A histidine on a β-strand, flanked by a phenylalanine-bearing loop and a leucine-rich helix, marks this site on the nitrogen regulatory protein of Pseudomonas aeruginosa. The binder is a nanobody, numbered sequentially along its chain. All structures and binding effects here are computed, not measured.

Target: MIRLEQILTPGRSLVNVPGGSKKRVLEQIANLVARELPEFDAQTIFENLVAREKLGSTGFGNGIAIPHCRLSGCQSPISAVLHLDAPVDFDALDGAPVDLLFVLLVPEAATEEHLELLRQIAAMLDRADVRDRLRSAPTAEALYQIVVDVQNGQ

Starting design: EVQLVESGGGLVQPGRSLTLSCAASGFTFRISIMGWYRQAPGKQRELVAAIALSLTSYADSVKGRFTISRDNAKNSIYLQMNSLRPEDTALYYCAAILFIGGRKVLYWGQGTQVTVSS

Co-folded model of the target and the binder:
């Protein structure tokens, strides 16, 4: 079983991220991942995220988006969490603009373990108390720690 | 009460296509893992395709031929089966994986028969 704390780092947990547009946010995600994992090309990550988004919005509702895609050369899943300084239109079905994003990049041959990771992220973010805690995090380290605590039942 | 109702099975010639549907109710659909399993005569039930949000996973034997999709507005999943072969003949089950009281619970539909034959 893959745990979120194995695939998320404090360096991929950001607060007060400038919003702007859906495209800009996906670009910032790609740049963040490529900066931490230089074996991946930022443009490739960005293109994959955009391509996935074109198949239908990853806006989850309640101001949440869960951008996800497959990534060539990816051997294990990669996650990131971002809290924006202002909400951005993400074409979510409930019409709510998005300020909180939880990203999951998976190997090209996604397995049931990757589906369970995505389910765990969605289930965690479906809880209002969790969303409130994440939105209140003052720092990247606090944001990261809240994710770890929630997964551990705290 | 959890309900899973499959439809769309039937007799089809090799090389043709068929679409299965499953309507779900009685649980929070959009945060569940949904899937299609199949059981051929004398074989164990096997995973065909699964989906969480929109991330999909497929058995090797169906990759490139079958596509799982979901429609959260209709609480439904679909299995598009292209280039059907006689070995795809099986009873196809819709399945849901839920967490109830912190426990993983698997629910099955009644199944819909797919027969691929000349």
């Amino acid at each position: 079983m893959i745990r979120l704390e194995q695939i998320l780092t404090p360096g991929r947990s950001l607060v007060n991220v400038p919003g702007g547009s859906k495209k800009r946010v996906l670009e910032q995600i790609a740049n963040l991942v490529a900066r931490e994992l230089p074996e991946f090309d930022a443009q490739t990550i960005f293109e994959n995220l955009v391509a996935r988004e074109k198949l239908g919005s990853t806006g989850f509702g309640n101001g949440i988006a869960i951008p996800h895609c497959r990534l060539s050369g990816c051997q294990s899943p990669i996650s990131a969490v971002l809290h924006l300084d202002a909400p951005v239109d993400f074409d979510a079905l409930d019409g709510a603009p998005v300020d909180l994003l939880f990203v999951l990049l998976v190997p090209e041959a996604a397995t049931e373990e990757h589906l369970e990771l995505l389910r765990q992220i969605a289930a965690m973010l479906d809880r209002a108390d969790v969303r409130d805690r994440l939105r209140s995090a003052p720092t990247a380290e606090a944001l990261y720690q809240i994710v770890v605590d929630v997964q551990n039942g705290q | 009460e959890v309900q899973l109702v499959e439809s769309g099975g039937g007799l089809v010639q090799p090389g043709r296509s068929l679409t299965l549907s499953c309507a779900a109710s009685g649980f929070t659909f959009r945060i569940s893992i949904m899937g299609w399993y199949r059981q051929a005569p004398g074989k164990q039930r096997e995973l065909v395709a699964a989906i969480a949000l929109s991330l999909t996973s497929y058995a090797d034997s169906v990759k490139g031929r079958f596509t799982i999709s979901r429609d959260n507005a209709k609480n439904s999943i679909y299995l598009q089966m292209n280039s059907l072969r006689p070995e795809d003949t099986a009873l196809y089950y819709c399945a849901a994986i839920l967490f109830i009281g912190g426990r993983k619970v698997l629910y099955w539909g009644q199944g819909t028969q797919v027969t691929v034959s000349s």

## Design 1: Leu55Ile

The binder's Leu55, in CDR2, rests against target Val106, Ala110, His114, Leu115 and Leu118. Checked in silico, Leu55Ile looks like a large downgrade. No reliable pose emerges, suggesting that this pocket depends on leucine's shape. Leucine stays.

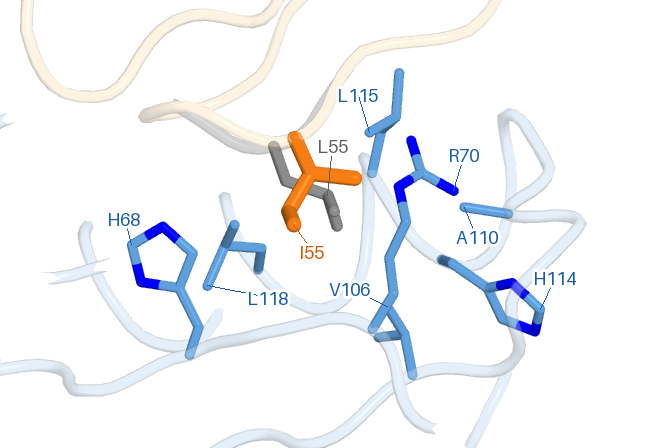
Leu55Ile near target Val106, His114 and Leu118, with the old side chain gray, the new orange and the target blue. In every panel, a dashed line is a polar contact in that particular model; some don't hold up in repeat predictions, and the text doesn't count them.

## Design 2: Leu53Met

Leu53, also in CDR2, touches target Phe60, Ile66, Leu118 and Ala122. The Leu53Met variant's affinity is estimated to be lower than the starting design's. Methionine reaches target His68 but gives up Phe60 and Ala122, apparently a poor trade.

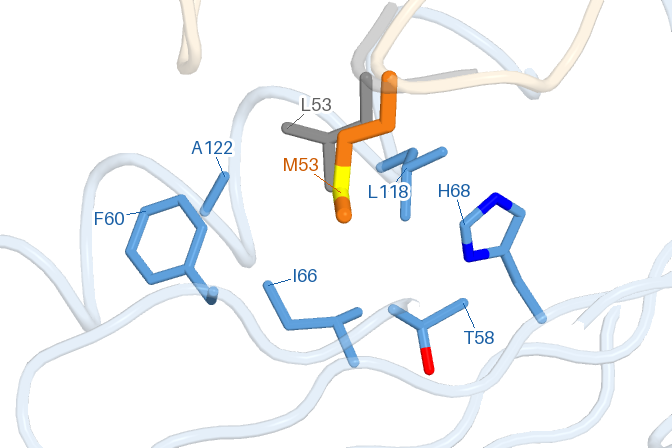
Leu53Met among target Phe60, Ile66, His68 and Ala122.

## Design 3: Ala52Phe + Ser54Leu

In CDR2, Ala52 touches target Leu115, while Ser54 hydrogen-bonds to target Arg52 and His68. Introduced together, Ala52Phe + Ser54Leu is a predicted improvement and gives the new working design.

Phenylalanine spreads over target Leu115, Leu118, Arg119 and Ala122, and leucine leans on target Arg52. The binder's Leu53 shifts from target Ala122 to His68. Added nonpolar burial probably outweighs the lost hydrogen bonds, though neither change can take sole credit.

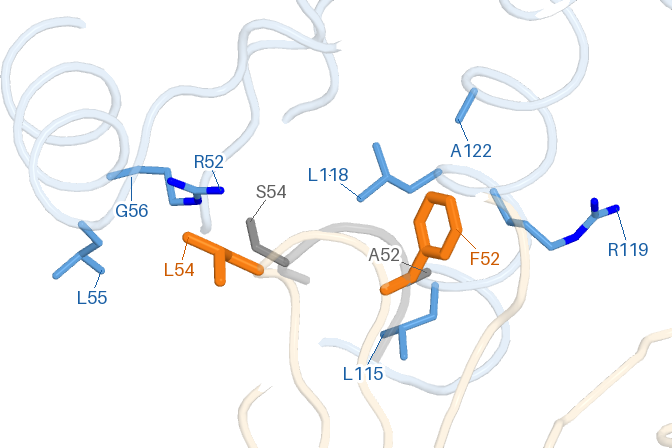
Ala52Phe + Ser54Leu beside target Arg52, Leu118, Arg119 and Ala122.

## Design 4: Leu53Met with new neighbors

Leu53 now touches target Phe60, His68 and Leu118. Modelled here, Leu53Met looks like an upgrade and is kept. Methionine holds those contacts and adds target Ile66, while its backbone hydrogen-bonds to target Arg52 and His68. Its new neighbors probably seat it differently, so a rejected change can deserve another look when its surroundings change.

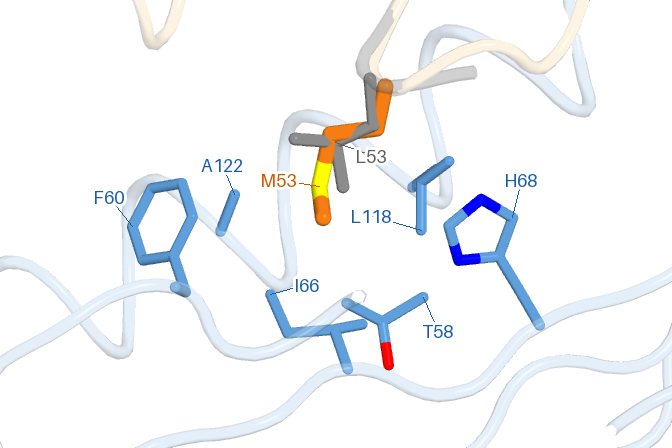
Leu53Met among target Phe60, Ile66, His68 and Leu118.

## Design 5: Leu54Thr

Leu54 lies against the target's Arg52 and Leu55. Estimated affinity with Leu54Thr is close to the working design's. Threonine hydrogen-bonds to target Arg52 and His68, seemingly making up for lost packing. Leucine stays.

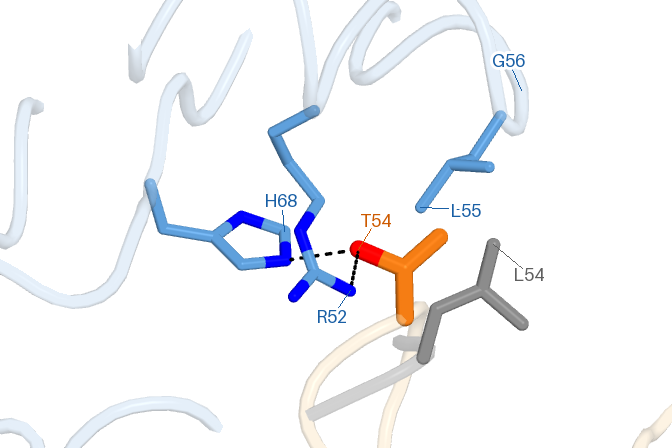
Leu54Thr beside target Arg52 and His68.

## Design 6: Ser57Leu

Ser57 in CDR2 hydrogen-bonds to the backbone of target Ala110 and touches Thr111. Ser57Leu is a predicted gain for binding and joins the working design. Leucine covers target Ala110, Thr111, Glu112 and Leu115, a patch that appears to reward broad packing more than serine's bond.

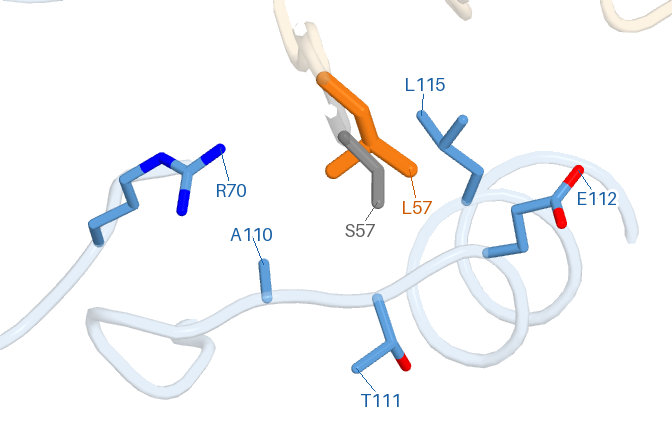
Ser57Leu against target Ala110, Thr111, Glu112 and Leu115.

## Design 7: Arg30Lys

Arg30 in CDR1 forms a salt bridge with target Asp126, rests on Phe60 and hydrogen-bonds to its backbone. In silico, Arg30Lys looks like a wash. Lysine loses the backbone bond but keeps the packing and salt bridge, which may matter more. Arginine stays.

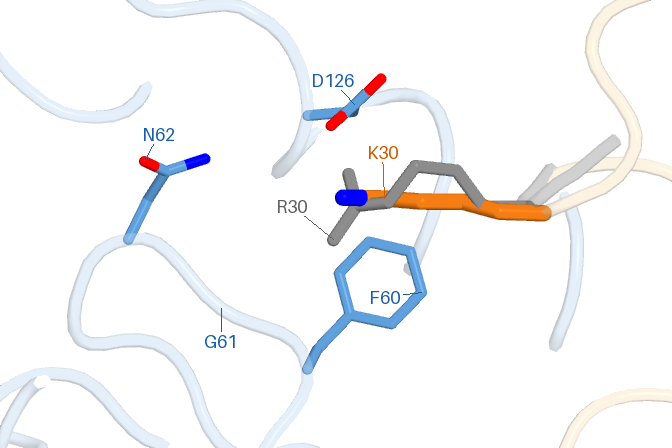
Arg30Lys near target Phe60 and Asp126.

## Design 8: Leu57Ile

Leu57 covers target Ala110, Thr111, Glu112 and Leu115. The Leu57Ile variant's estimated affinity is about level with the working design's. Isoleucine covers the same patch, which seems to accept either shape. Leucine is retained.

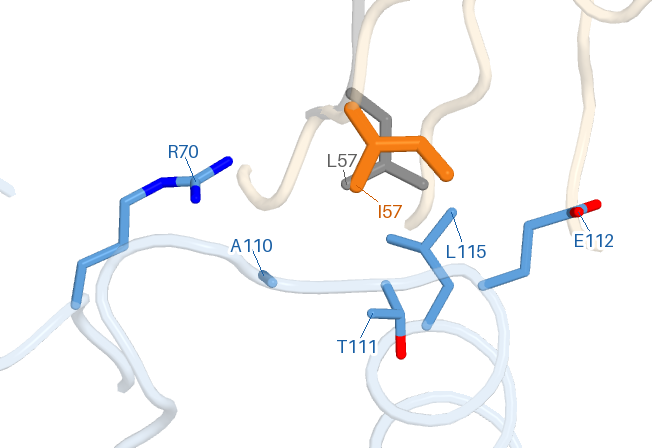
Leu57Ile against target Ala110, Thr111, Glu112 and Leu115.

## Design 9: Phe52Val

Phe52 lies on target Leu118, Arg119 and Ala122. Phe52Val is a large predicted setback. Valine touches target Leu115 but falls short of Ala122, and the binder's Met53 loses target Thr58 and Phe60. The ring may both cover the helix and position its neighbor.

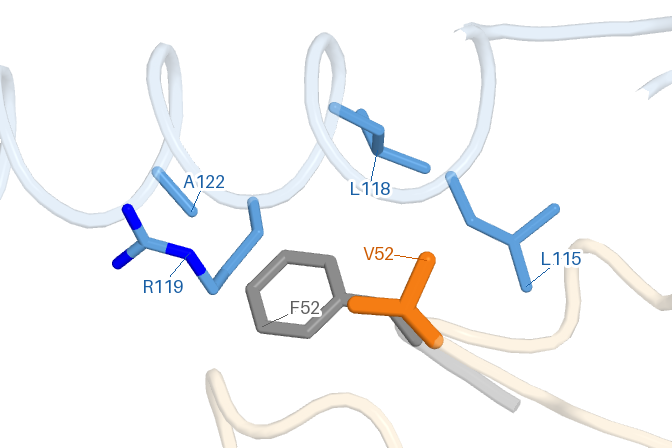
Phe52Val beside target Leu115, Leu118, Arg119 and Ala122.

## Design 10: Leu54Ile

Leu54 now touches target Arg52, Gly56 and His68, its backbone bonding to Arg52 and His68. Computationally, Leu54Ile looks like a downgrade. Isoleucine adds target Thr58 but loses the bond to Arg52. Its bulk may fit awkwardly, but branching near the backbone cannot be the whole reason, since threonine is tolerated.

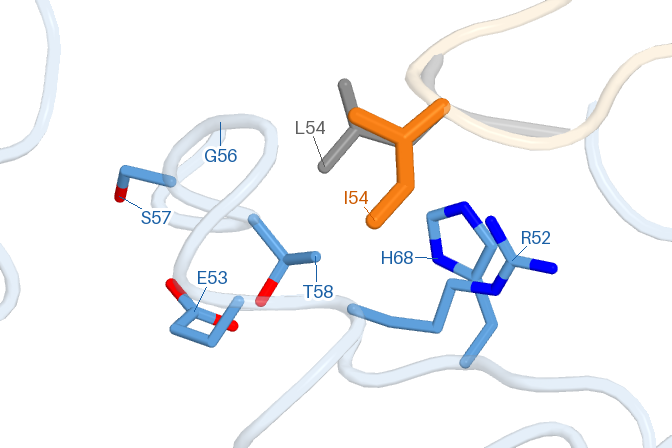
Leu54Ile among target Arg52, Gly56, Thr58 and His68.

## Design 11: Ala50Met

Ala50 in CDR2 only grazes target Leu115. Affinity with Ala50Met is estimated to be near the working design's, so alanine stays. Methionine reaches target Glu112 and Leu115, a reminder that extra contact need not bring a gain.

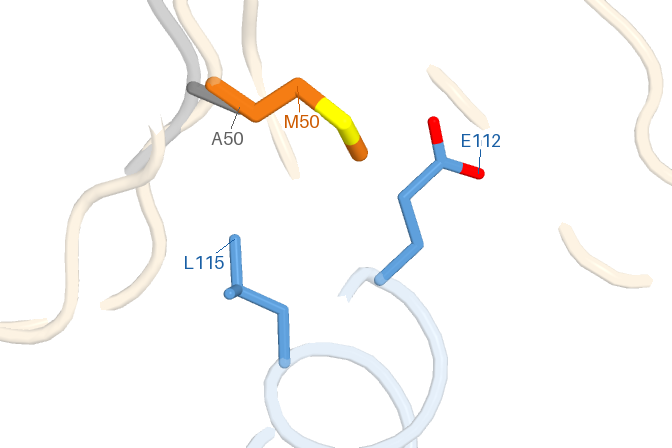
Ala50Met near target Glu112 and Leu115.

## Design 12: Ile51Tyr + Ile97Tyr

Ile51 in CDR2 and Ile97 in CDR3 scarcely reach target Leu115 and Glu112, respectively. Ile51Tyr + Ile97Tyr is a computed setback for binding. Tyr97 hydrogen-bonds to target Glu112, while Tyr51 remains peripheral and Met53 loses target Thr58 and Leu118. CDR2 may be disturbed, but either change could be responsible.

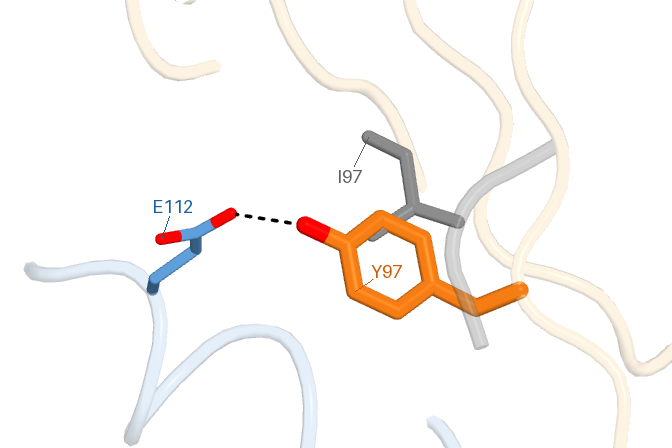
Ile97Tyr beside target Glu112.

## Design 13: Leu57Tyr

Leu57 spans target Ala110, Thr111, Glu112 and Leu115. Checked in silico, Leu57Tyr looks like a downgrade. Tyrosine loses Ala110, and the binder's Met53 again leaves target Thr58 and Leu118. The ring is probably too bulky to keep the loop seated as before.

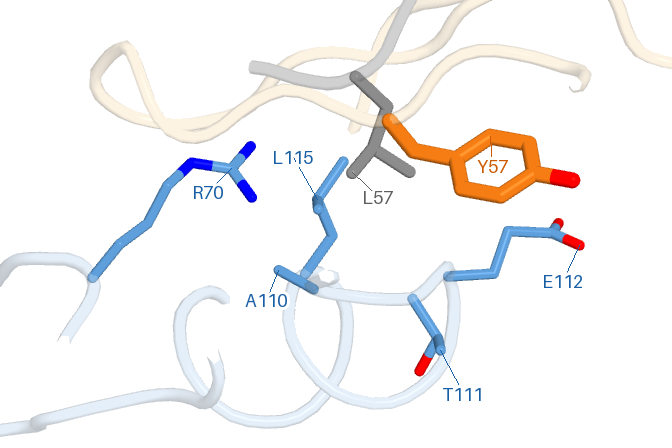
Leu57Tyr near target Ala110, Thr111, Glu112 and Leu115.

## Design 14: Leu54Glu + Ile97Leu

Leu54 meets target Arg52, Gly56 and His68, while Ile97 brushes target Glu112. Estimated affinity for Leu54Glu + Ile97Leu is similar to the working design's, and neither change is kept. Glutamate forms a salt bridge with target Arg52, perhaps offsetting lost contacts, while Leu97 makes no lasting target contact.

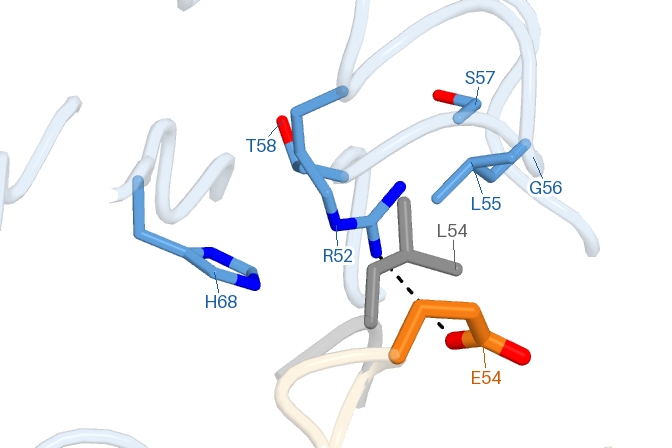
Leu54Glu beside the target's Arg52, Leu55 and His68.

## Design 15: Met53Ser

Met53 nestles among target Thr58, Phe60, Ile66, His68 and Leu118. Met53Ser is a major predicted setback. Serine only skims His68 and Leu118, and the binder's Leu54 also loses target His68. So short and polar a side chain probably leaves this largely nonpolar pocket unfilled.

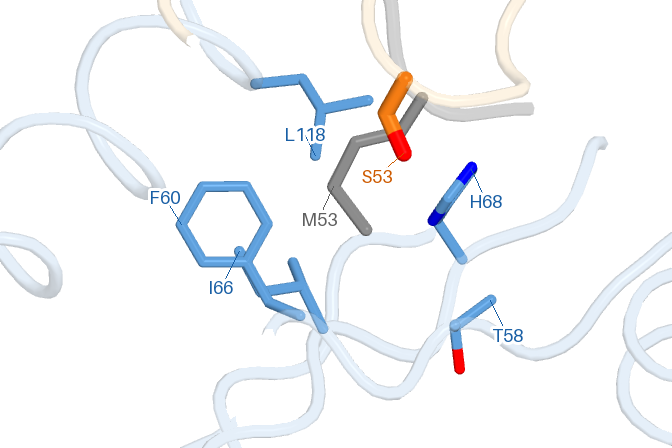
Met53Ser among target Phe60, Ile66, His68 and Leu118.

## Design 16: Phe52Gln

Phe52 covers target Leu118, Arg119 and Ala122. In the model, Phe52Gln looks like a severe downgrade. The binder cannot be placed with confidence, so contacts offer no explanation, though a polar amide is plausibly a poor substitute for a nonpolar ring.

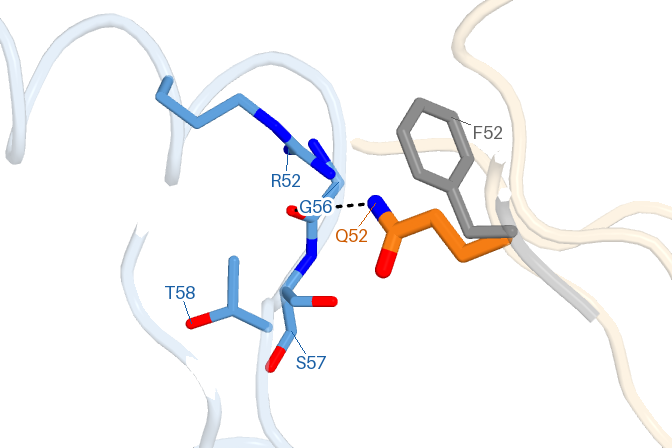
Phe52Gln, with the old binder laid onto the new pose, near target Arg52, Gly56, Ser57 and Thr58.

## Design 17: Phe52Leu

Phe52Leu puts an aliphatic side chain in place of the ring on target Leu118, Arg119 and Ala122. Affinity is estimated to be lower than the working design's. Leucine keeps Leu118 and Arg119 but misses Ala122. The loss is milder than with valine, suggesting that reach matters alongside nonpolar character.

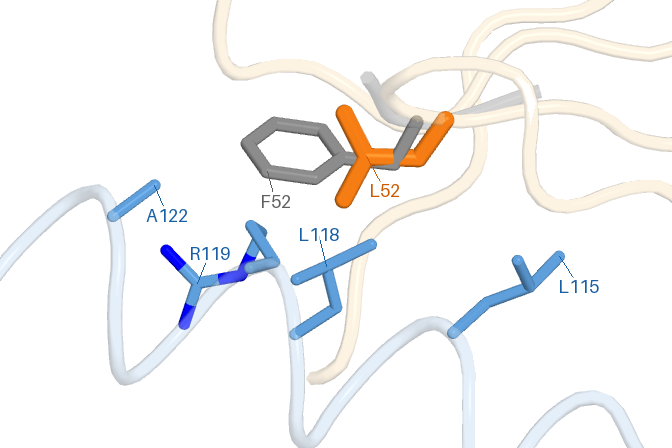
Phe52Leu beside target Leu118, Arg119 and Ala122.

## Design 18: Met53Tyr

Met53 occupies the pocket lined by target Thr58, Phe60, Ile66, His68 and Leu118. Met53Tyr is a large computed setback. Tyrosine keeps these contacts and even bonds to the Thr58 backbone, but the binder's Arg30 and Leu54 lose hydrogen bonds to target Phe60 and Arg52, respectively. The rigid ring may fit only by displacing its neighbors.

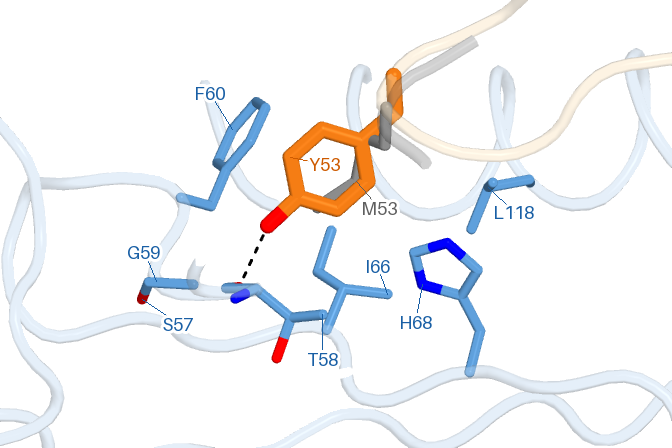
Met53Tyr among target Thr58, Phe60, Ile66 and His68.

## What the target wants

The best design is Design 6, carrying Ala52Phe + Leu53Met + Ser54Leu + Ser57Leu. It is predicted to bind far better than the start, with a confidently modelled interface.

Final design: EVQLVESGGGLVQPGRSLTLSCAASGFTFRISIMGWYRQAPGKQRELVAAIFMLLTLYADSVKGRFTISRDNAKNSIYLQMNSLRPEDTALYYCAAILFIGGRKVLYWGQGTQVTVSS

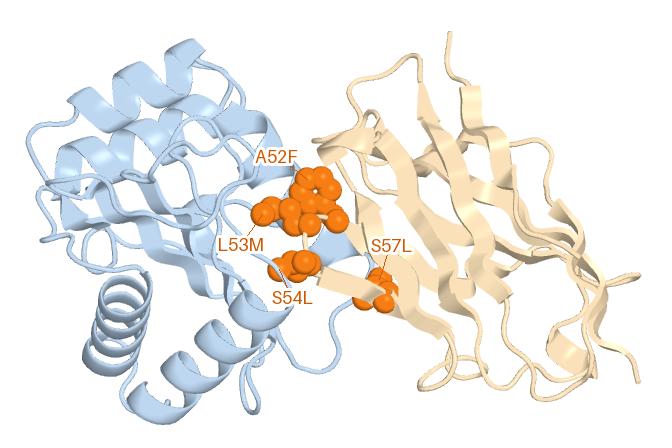
The final complex, with the target pale blue, the binder pale orange and the changed side chains as orange spheres.

The predictions favor a largely nonpolar CDR2 with closely matched shapes. Binder position 52 does best with phenylalanine across the target helix, and position 53 with flexible methionine beside target His68, once Phe52 and Leu54 are present. Position 55 favors leucine against target His114, Leu115 and Leu118, while position 57 takes leucine or isoleucine.

Binder position 54, facing target Arg52, is more permissive: leucine, threonine and glutamate (tested alongside Ile97Leu) fare alike. Position 30 accepts arginine or lysine opposite target Asp126.

The predictions disfavor smaller or polar residues at binder position 52, serine or tyrosine at 53, isoleucine at 54 or 55, tyrosine at 57, and paired tyrosines at 51 and 97. Overall, they favor side chains that fill their own patch of the target while leaving the rest of the loop well seated.